Researcher: The target is ribosome-recycling factor from Clostridium perfringens: MIKDVIKKSEEKMNKTINSLNSELATMKAGRANPTMLDRIQVEYYGSMCPLNQVANVSSPEPRLLVITPWEKPMLKEIEKAILKSDLGINPNNDGTIIRLLVPELTEETRKNLVKNVKKVGEQAKVAIRSIRKDANDKVKNFKKEGTITEDEMKKGEDDIQKVTDKFVKEIDTIVAAKEKEIMSI

The starting minibinder is: SIFEKFNKEELREILEVFEETHQEYIESFLELLKSGDASESVVDFYRNLLKQLADIIKEIRRLIAQ

Where do they meet?

Modeller: At target residues Y44, Y45, G46, S47, C49, Q53, V54, W70 and E71, spread over strands, loops and helix. On the binder's first helix, H22 hydrogen-bonds to the backbone of target Y45, I26 rests on Y44, and L30 lies against Y44, Q53 and V54. Binder F29 meets target E71, L33 covers W70 and E71, and K34 leans on W70. On the second helix, R47 forms a salt bridge with target E71, and L50 sits against Y45. All structures and effects here are model predictions, untested by experiment.

Researcher: The start is our template, the design to beat. What does F29L/L30Q/L33F/L50F do?

Modeller: It is predicted to bind far worse. With no reliable placement on the target, the new contacts are unknown. All four swaps alter hydrophobic contact residues, and glutamine brings a polar amide to where leucine meets target Y44 and V54, a plausible cost.

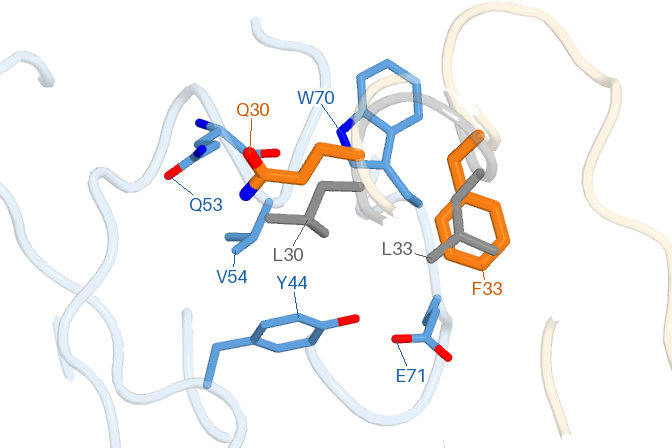
L30Q and L33F laid onto the template's pose near target Y44, V54 and W70, with old side chains gray, new ones orange and target residues blue. Throughout, dashed lines are the polar contacts of just the one model drawn; the discussion ignores those that don't recur across predictions.

Researcher: And E27H/F29W/L30S/A54W?

Modeller: These swaps are predicted to impair binding severely, leaving the complex unresolved. Serine is too short to cover what binder L30 covers, while the tryptophans add bulk near target E71 and Y45. Either could matter, as could losing the faint contact between binder E27 and target Q53.

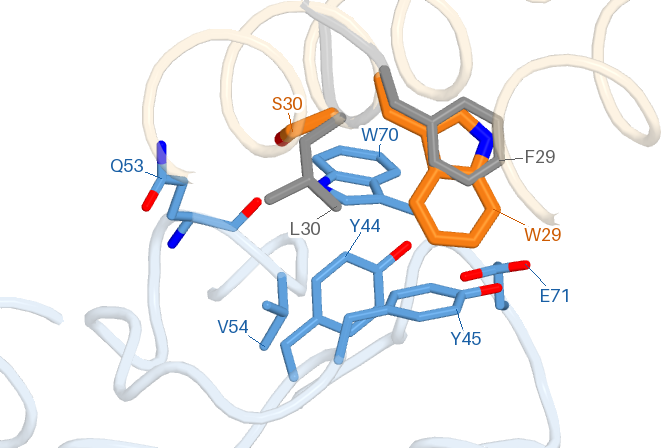
L30S and F29W laid onto the template's pose near target Y44, V54 and E71.

Researcher: What about I26L/L33I/L50I?

Modeller: Predicted binding is much worse, and no dependable pose emerges. The swaps keep size and hydrophobicity but move the side-chain branch. That suggests shape matters somewhere along the contacts with target Y44, W70 and Y45, though isoleucine also favors a helix less than leucine does.

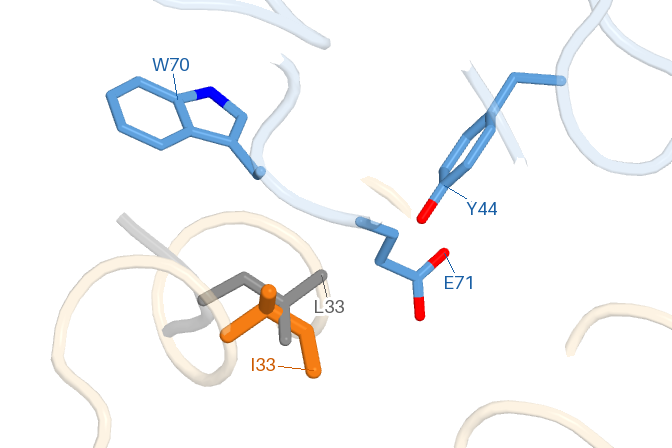
L33I with target Y44, W70 and E71.

Researcher: How does E27H/L50Y fare?

Modeller: This design is predicted to bind much worse, with its position on the target uncertain. Binder E27 only grazes target Q53, whereas L50 sits firmly against Y45. I suspect tyrosine fits the leucine's space poorly, but the histidine cannot be cleared.

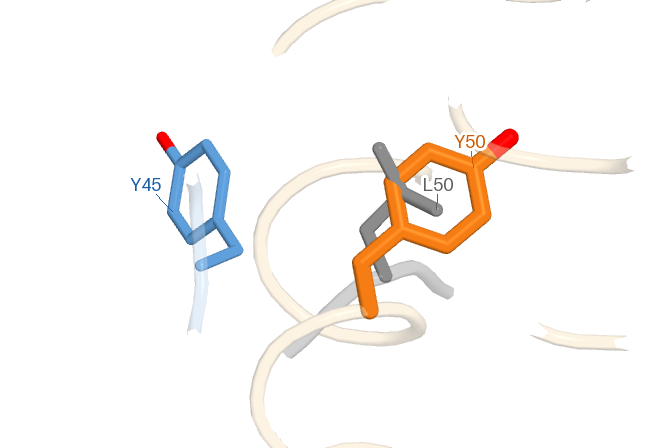
L50Y with target Y45.

Researcher: What happens with I26K/L33E/L50I?

Modeller: A large loss of binding is predicted, without a trustworthy complex. Two hydrophobic residues that cover target Y44 and W70 become charged, and the new glutamate could repel target E71. Binder position 50 changes shape too, so the blame cannot be divided.

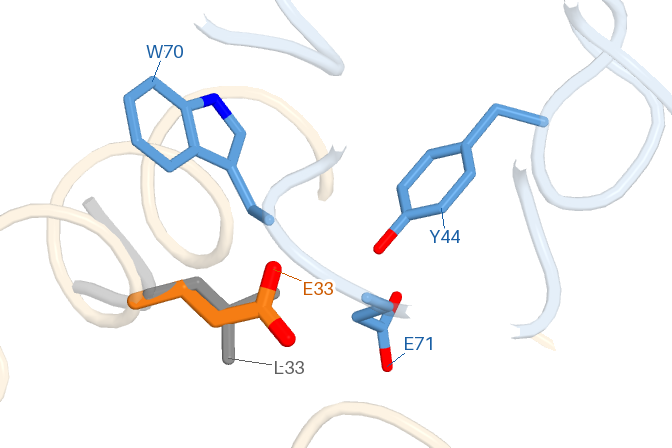
L33E laid onto the template's pose beside target Y44, W70 and E71.

Researcher: And F18R/E27S?

Modeller: The pair is predicted to impair binding. Binder S27 gains a hydrogen bond to target Q53, which glutamate only brushed, and position 18 has no lasting target contact before or after. The contacts don't explain the loss. Perhaps F18 supports the binder's own fold.

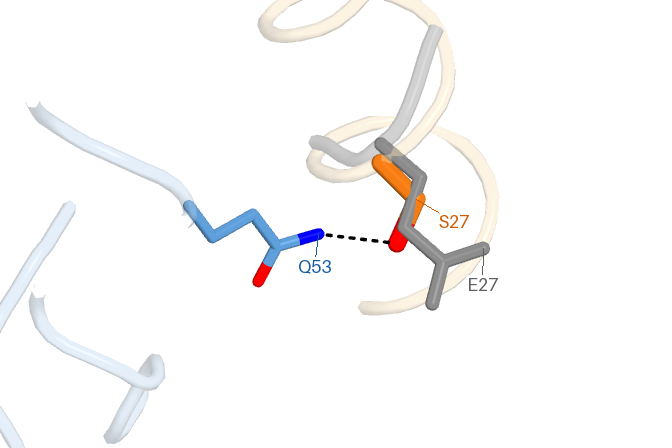
E27S with target Q53.

Researcher: What comes of H22R/L30A/K51N/R61L?

Modeller: It is predicted to bind far worse, and the model cannot settle on a pose. Alanine removes most of the side chain that meets target Y44, Q53 and V54, and arginine may not reproduce binder H22's backbone hydrogen bond. Binder K51 and R61 only skim target Y45 and G46, making them weaker suspects.

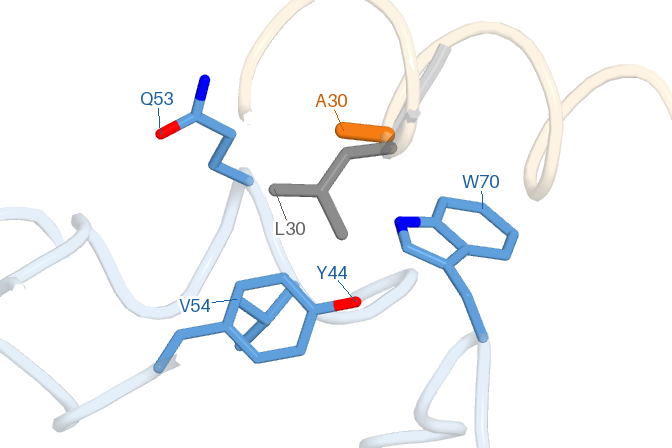
L30A laid onto the template's pose near target Y44, Q53 and V54.

Researcher: How about E27Q/L30A/A54V/R61M?

Modeller: Predicted binding again falls steeply, with no credible arrangement of the two proteins. Binder positions 27, 54 and 61 make only glancing contacts in the template. L30A recurs here with different companions, which points toward the missing leucine without isolating it.

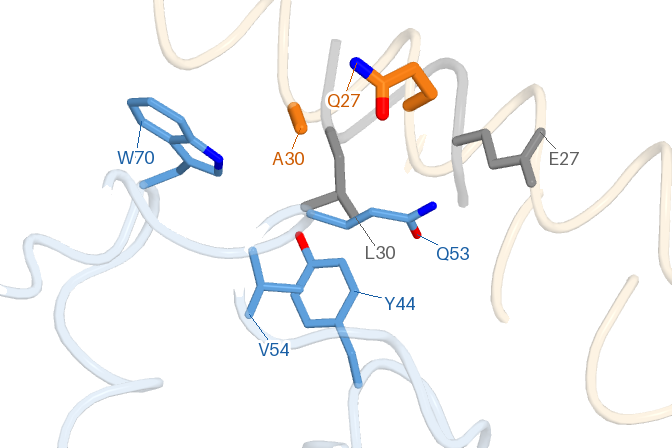
L30A and E27Q with target Y44, Q53 and V54.

Researcher: What does L30I/L33N/K34V/R47W give?

Modeller: A design predicted to bind much worse, with no clear docking position. Tryptophan cannot keep binder R47's salt bridge to target E71. Asparagine and valine replace both residues that lie against target W70, and position 30 changes shape, so much of the interface is disturbed at once.

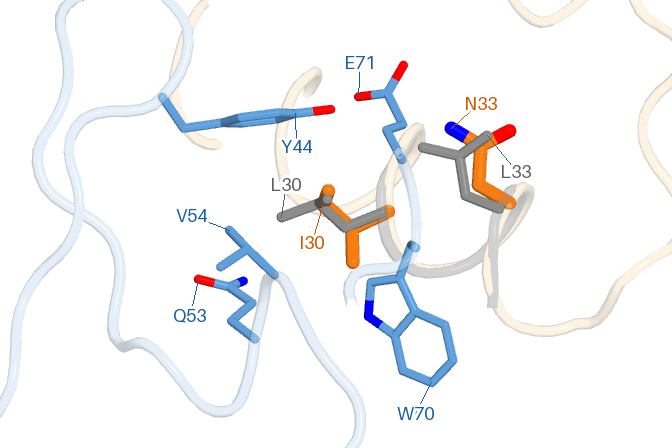
L30I and L33N laid onto the template's pose near target Y44, W70 and E71.

Researcher: And L30F/L33M?

Modeller: These swaps are predicted to impair binding. Binder F30 keeps leucine's partners and also reaches target W70, while M33 holds W70 but loses E71. Binder H22 trades its backbone hydrogen bond for one to target S47 and leans on Y45, and F29 meets Y44. The larger ring may nudge the helix into a poorer fit despite the added contacts.

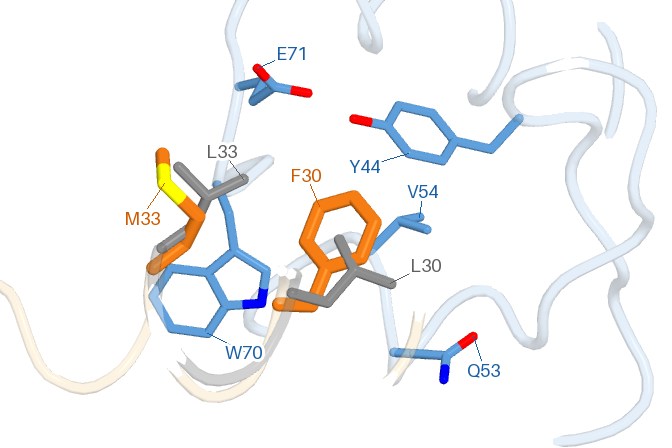
L30F and L33M with target Y44, V54, W70 and E71.

Researcher: What about Q23L/L30T/K34I/L50A?

Modeller: Binding is predicted to be far worse, and the binder has no convincing placement. Threonine and alanine shorten the leucines that meet target Y44 and Y45, probably leaving gaps. Binder K34's contact with target W70 and Q23's light touch on S47 and Q53 are also at stake.

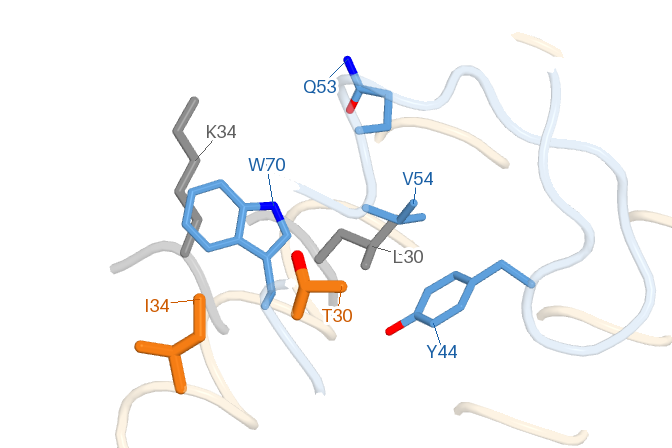
L30T and K34I with target Y44, V54 and W70.

Researcher: How does F29L/L33Y compare?

Modeller: Predicted binding is essentially unchanged. Binder Y33 stays against target W70 and E71 and adds a hydrogen bond to E71, while L29 only grazes Y44 and E71. Binder H22 and R47 settle against target Y45, and R47 also rests on E71. The gains may offset the loss of phenylalanine's firmer contact. We keep the starting template.

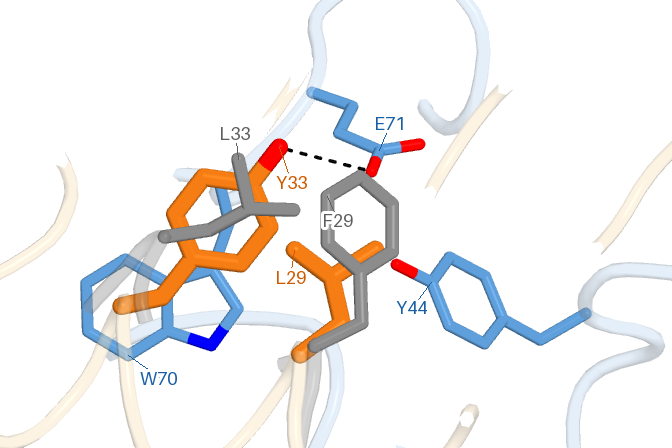
L33Y and F29L with target Y44, W70 and E71.

Researcher: What does H22N/K34R/V43K/K51R do?

Modeller: It is predicted to improve binding, and becomes the template. Binder N22 keeps the hydrogen bond to the backbone of target Y45, R34 still lies on W70, and R51 still skims Y45. Position 43 has no stable target contact, but binder A54 now sits against Y45. The compact amide may allow a closer approach, and arginine's flat end suits an aromatic ring, though no single swap can claim the gain.

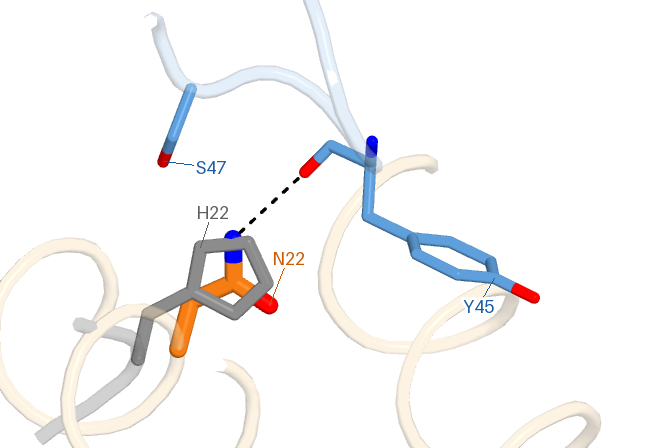
H22N with target Y45 and S47.

Researcher: On that template, what about L30E/L33V/R51K?

Modeller: The design is predicted to bind far worse, and its pose is unreliable. Glutamate puts a charge against target Y44 and V54, and valine has less reach toward W70 and E71. These seem likelier causes than restoring the binder's original K51, at a position that scarcely meets target Y45.

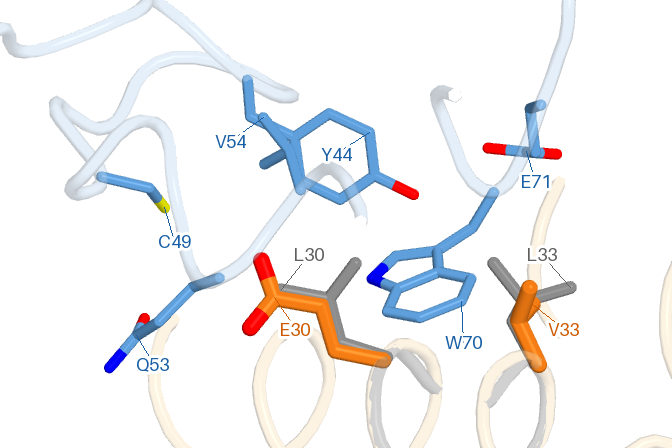
L30E and L33V laid onto the template's pose near target Y44, V54, W70 and E71.

Researcher: And R34A/L50E?

Modeller: These swaps are predicted to impair binding greatly. The binder adopts a different pose, in which neither new residue keeps a lasting target contact. Removing the long side chain from target W70 and putting a charge beside Y45 probably undermines the original seating on both helices.

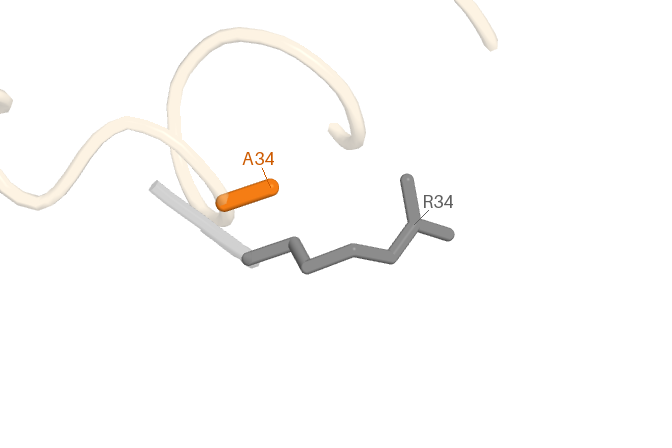
R34A, with the old binder laid onto the new pose and no target residue close enough to draw.

Researcher: What happens with Q23I/I26E/L30Q?

Modeller: Much weaker binding is predicted, with no well-defined complex. In this template, binder I26 contacts target Y44 and Y45, and L30 covers Y44, Q53 and V54. Making both polar likely spoils a continuous hydrophobic face. Binder Q23 only brushes target S47.

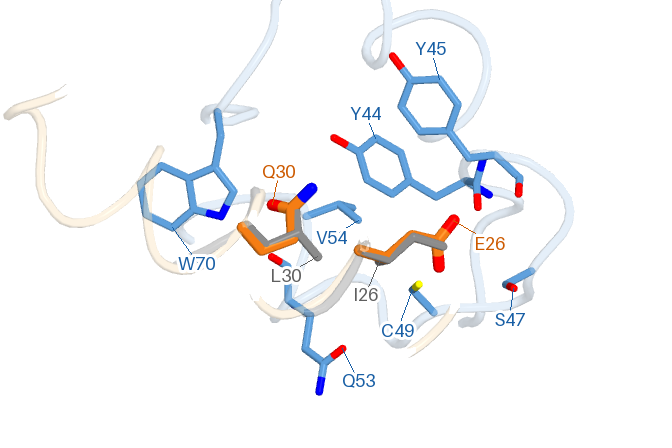
L30Q and I26E laid onto the template's pose near target Y44, Y45, Q53 and V54.

Researcher: How about V42T/F45Q/R47H?

Modeller: This design is predicted to bind better, and all three swaps enter the template. In place of arginine's salt bridge, binder H47 hydrogen-bonds to target Y45 and E71 and rests against Y45, while binder F29 loses its contact with E71. A ring that engages both partners may suit this spot better than a flexible charge. Binder positions 42 and 45 make no steady contact with the target, but could contribute indirectly.

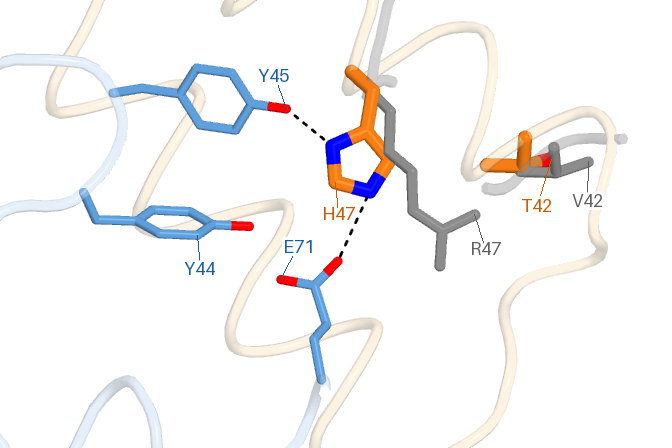
R47H and V42T with target Y44, Y45 and E71.

Researcher: And E27S/E31A?

Modeller: The pair is predicted to improve binding and is carried forward. Binder S27 hydrogen-bonds to target Q53, where E27 has no stable contact in this template, and position 31 has none either way. The same bond appears in F18R/E27S, which is predicted to bind worse, so the companion swap or the template evidently matters. Alanine may help by stabilizing the helix.

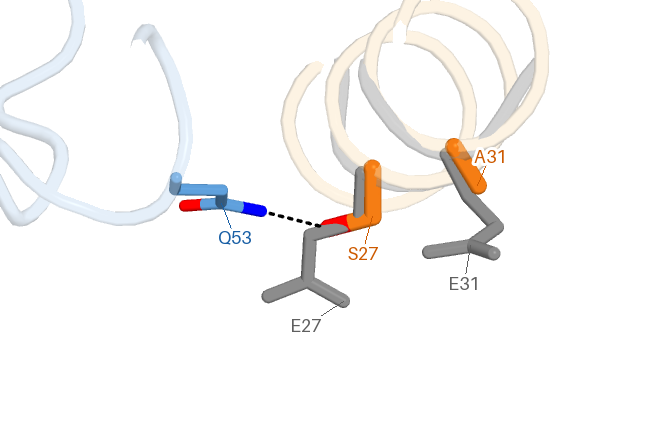
E27S and E31A with target Q53.

Researcher: Which design is best overall?

Modeller: That last one, which carries H22N/E27S/E31A/K34R/V42T/V43K/F45Q/R47H/K51R. It is predicted to bind far better than the start, with a confidently modelled interface. Its sequence is: SIFEKFNKEELREILEVFEETNQEYISSFLALLRSGDASESTKDQYHNLLRQLADIIKEIRRLIAQ

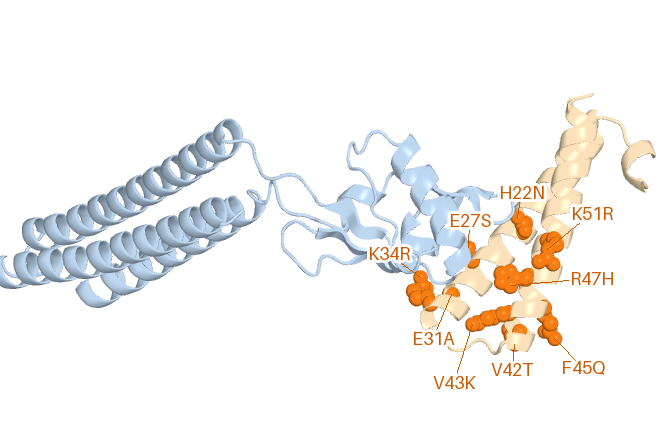
The final complex, with the target pale blue, the binder pale orange and side chains that differ from the start as orange spheres.

Researcher: So what does this target want from a binder?

Modeller: The predictions favor a closely fitted hydrophobic core: binder I26 and L30 against target Y44, with L30 also covering Q53 and V54, L33 against W70 and E71, and L50 and a small A54 against Y45. Tyrosine is tolerated at binder position 33, at least alongside F29L.

Around that core they favor polar partners: binder N22 bonding to the backbone of target Y45 and to S47, binder S27 to Q53, and binder H47 to Y45 and E71. A long arginine or lysine at position 34 covers target W70.

They argue against shrinking the core residues or making them charged, and even other hydrophobic shapes are risky. Every design that replaces binder I26, L30 or L50 is predicted to bind worse. Since swaps always come in groups, these preferences rest on patterns across designs, with no residue's effect isolated.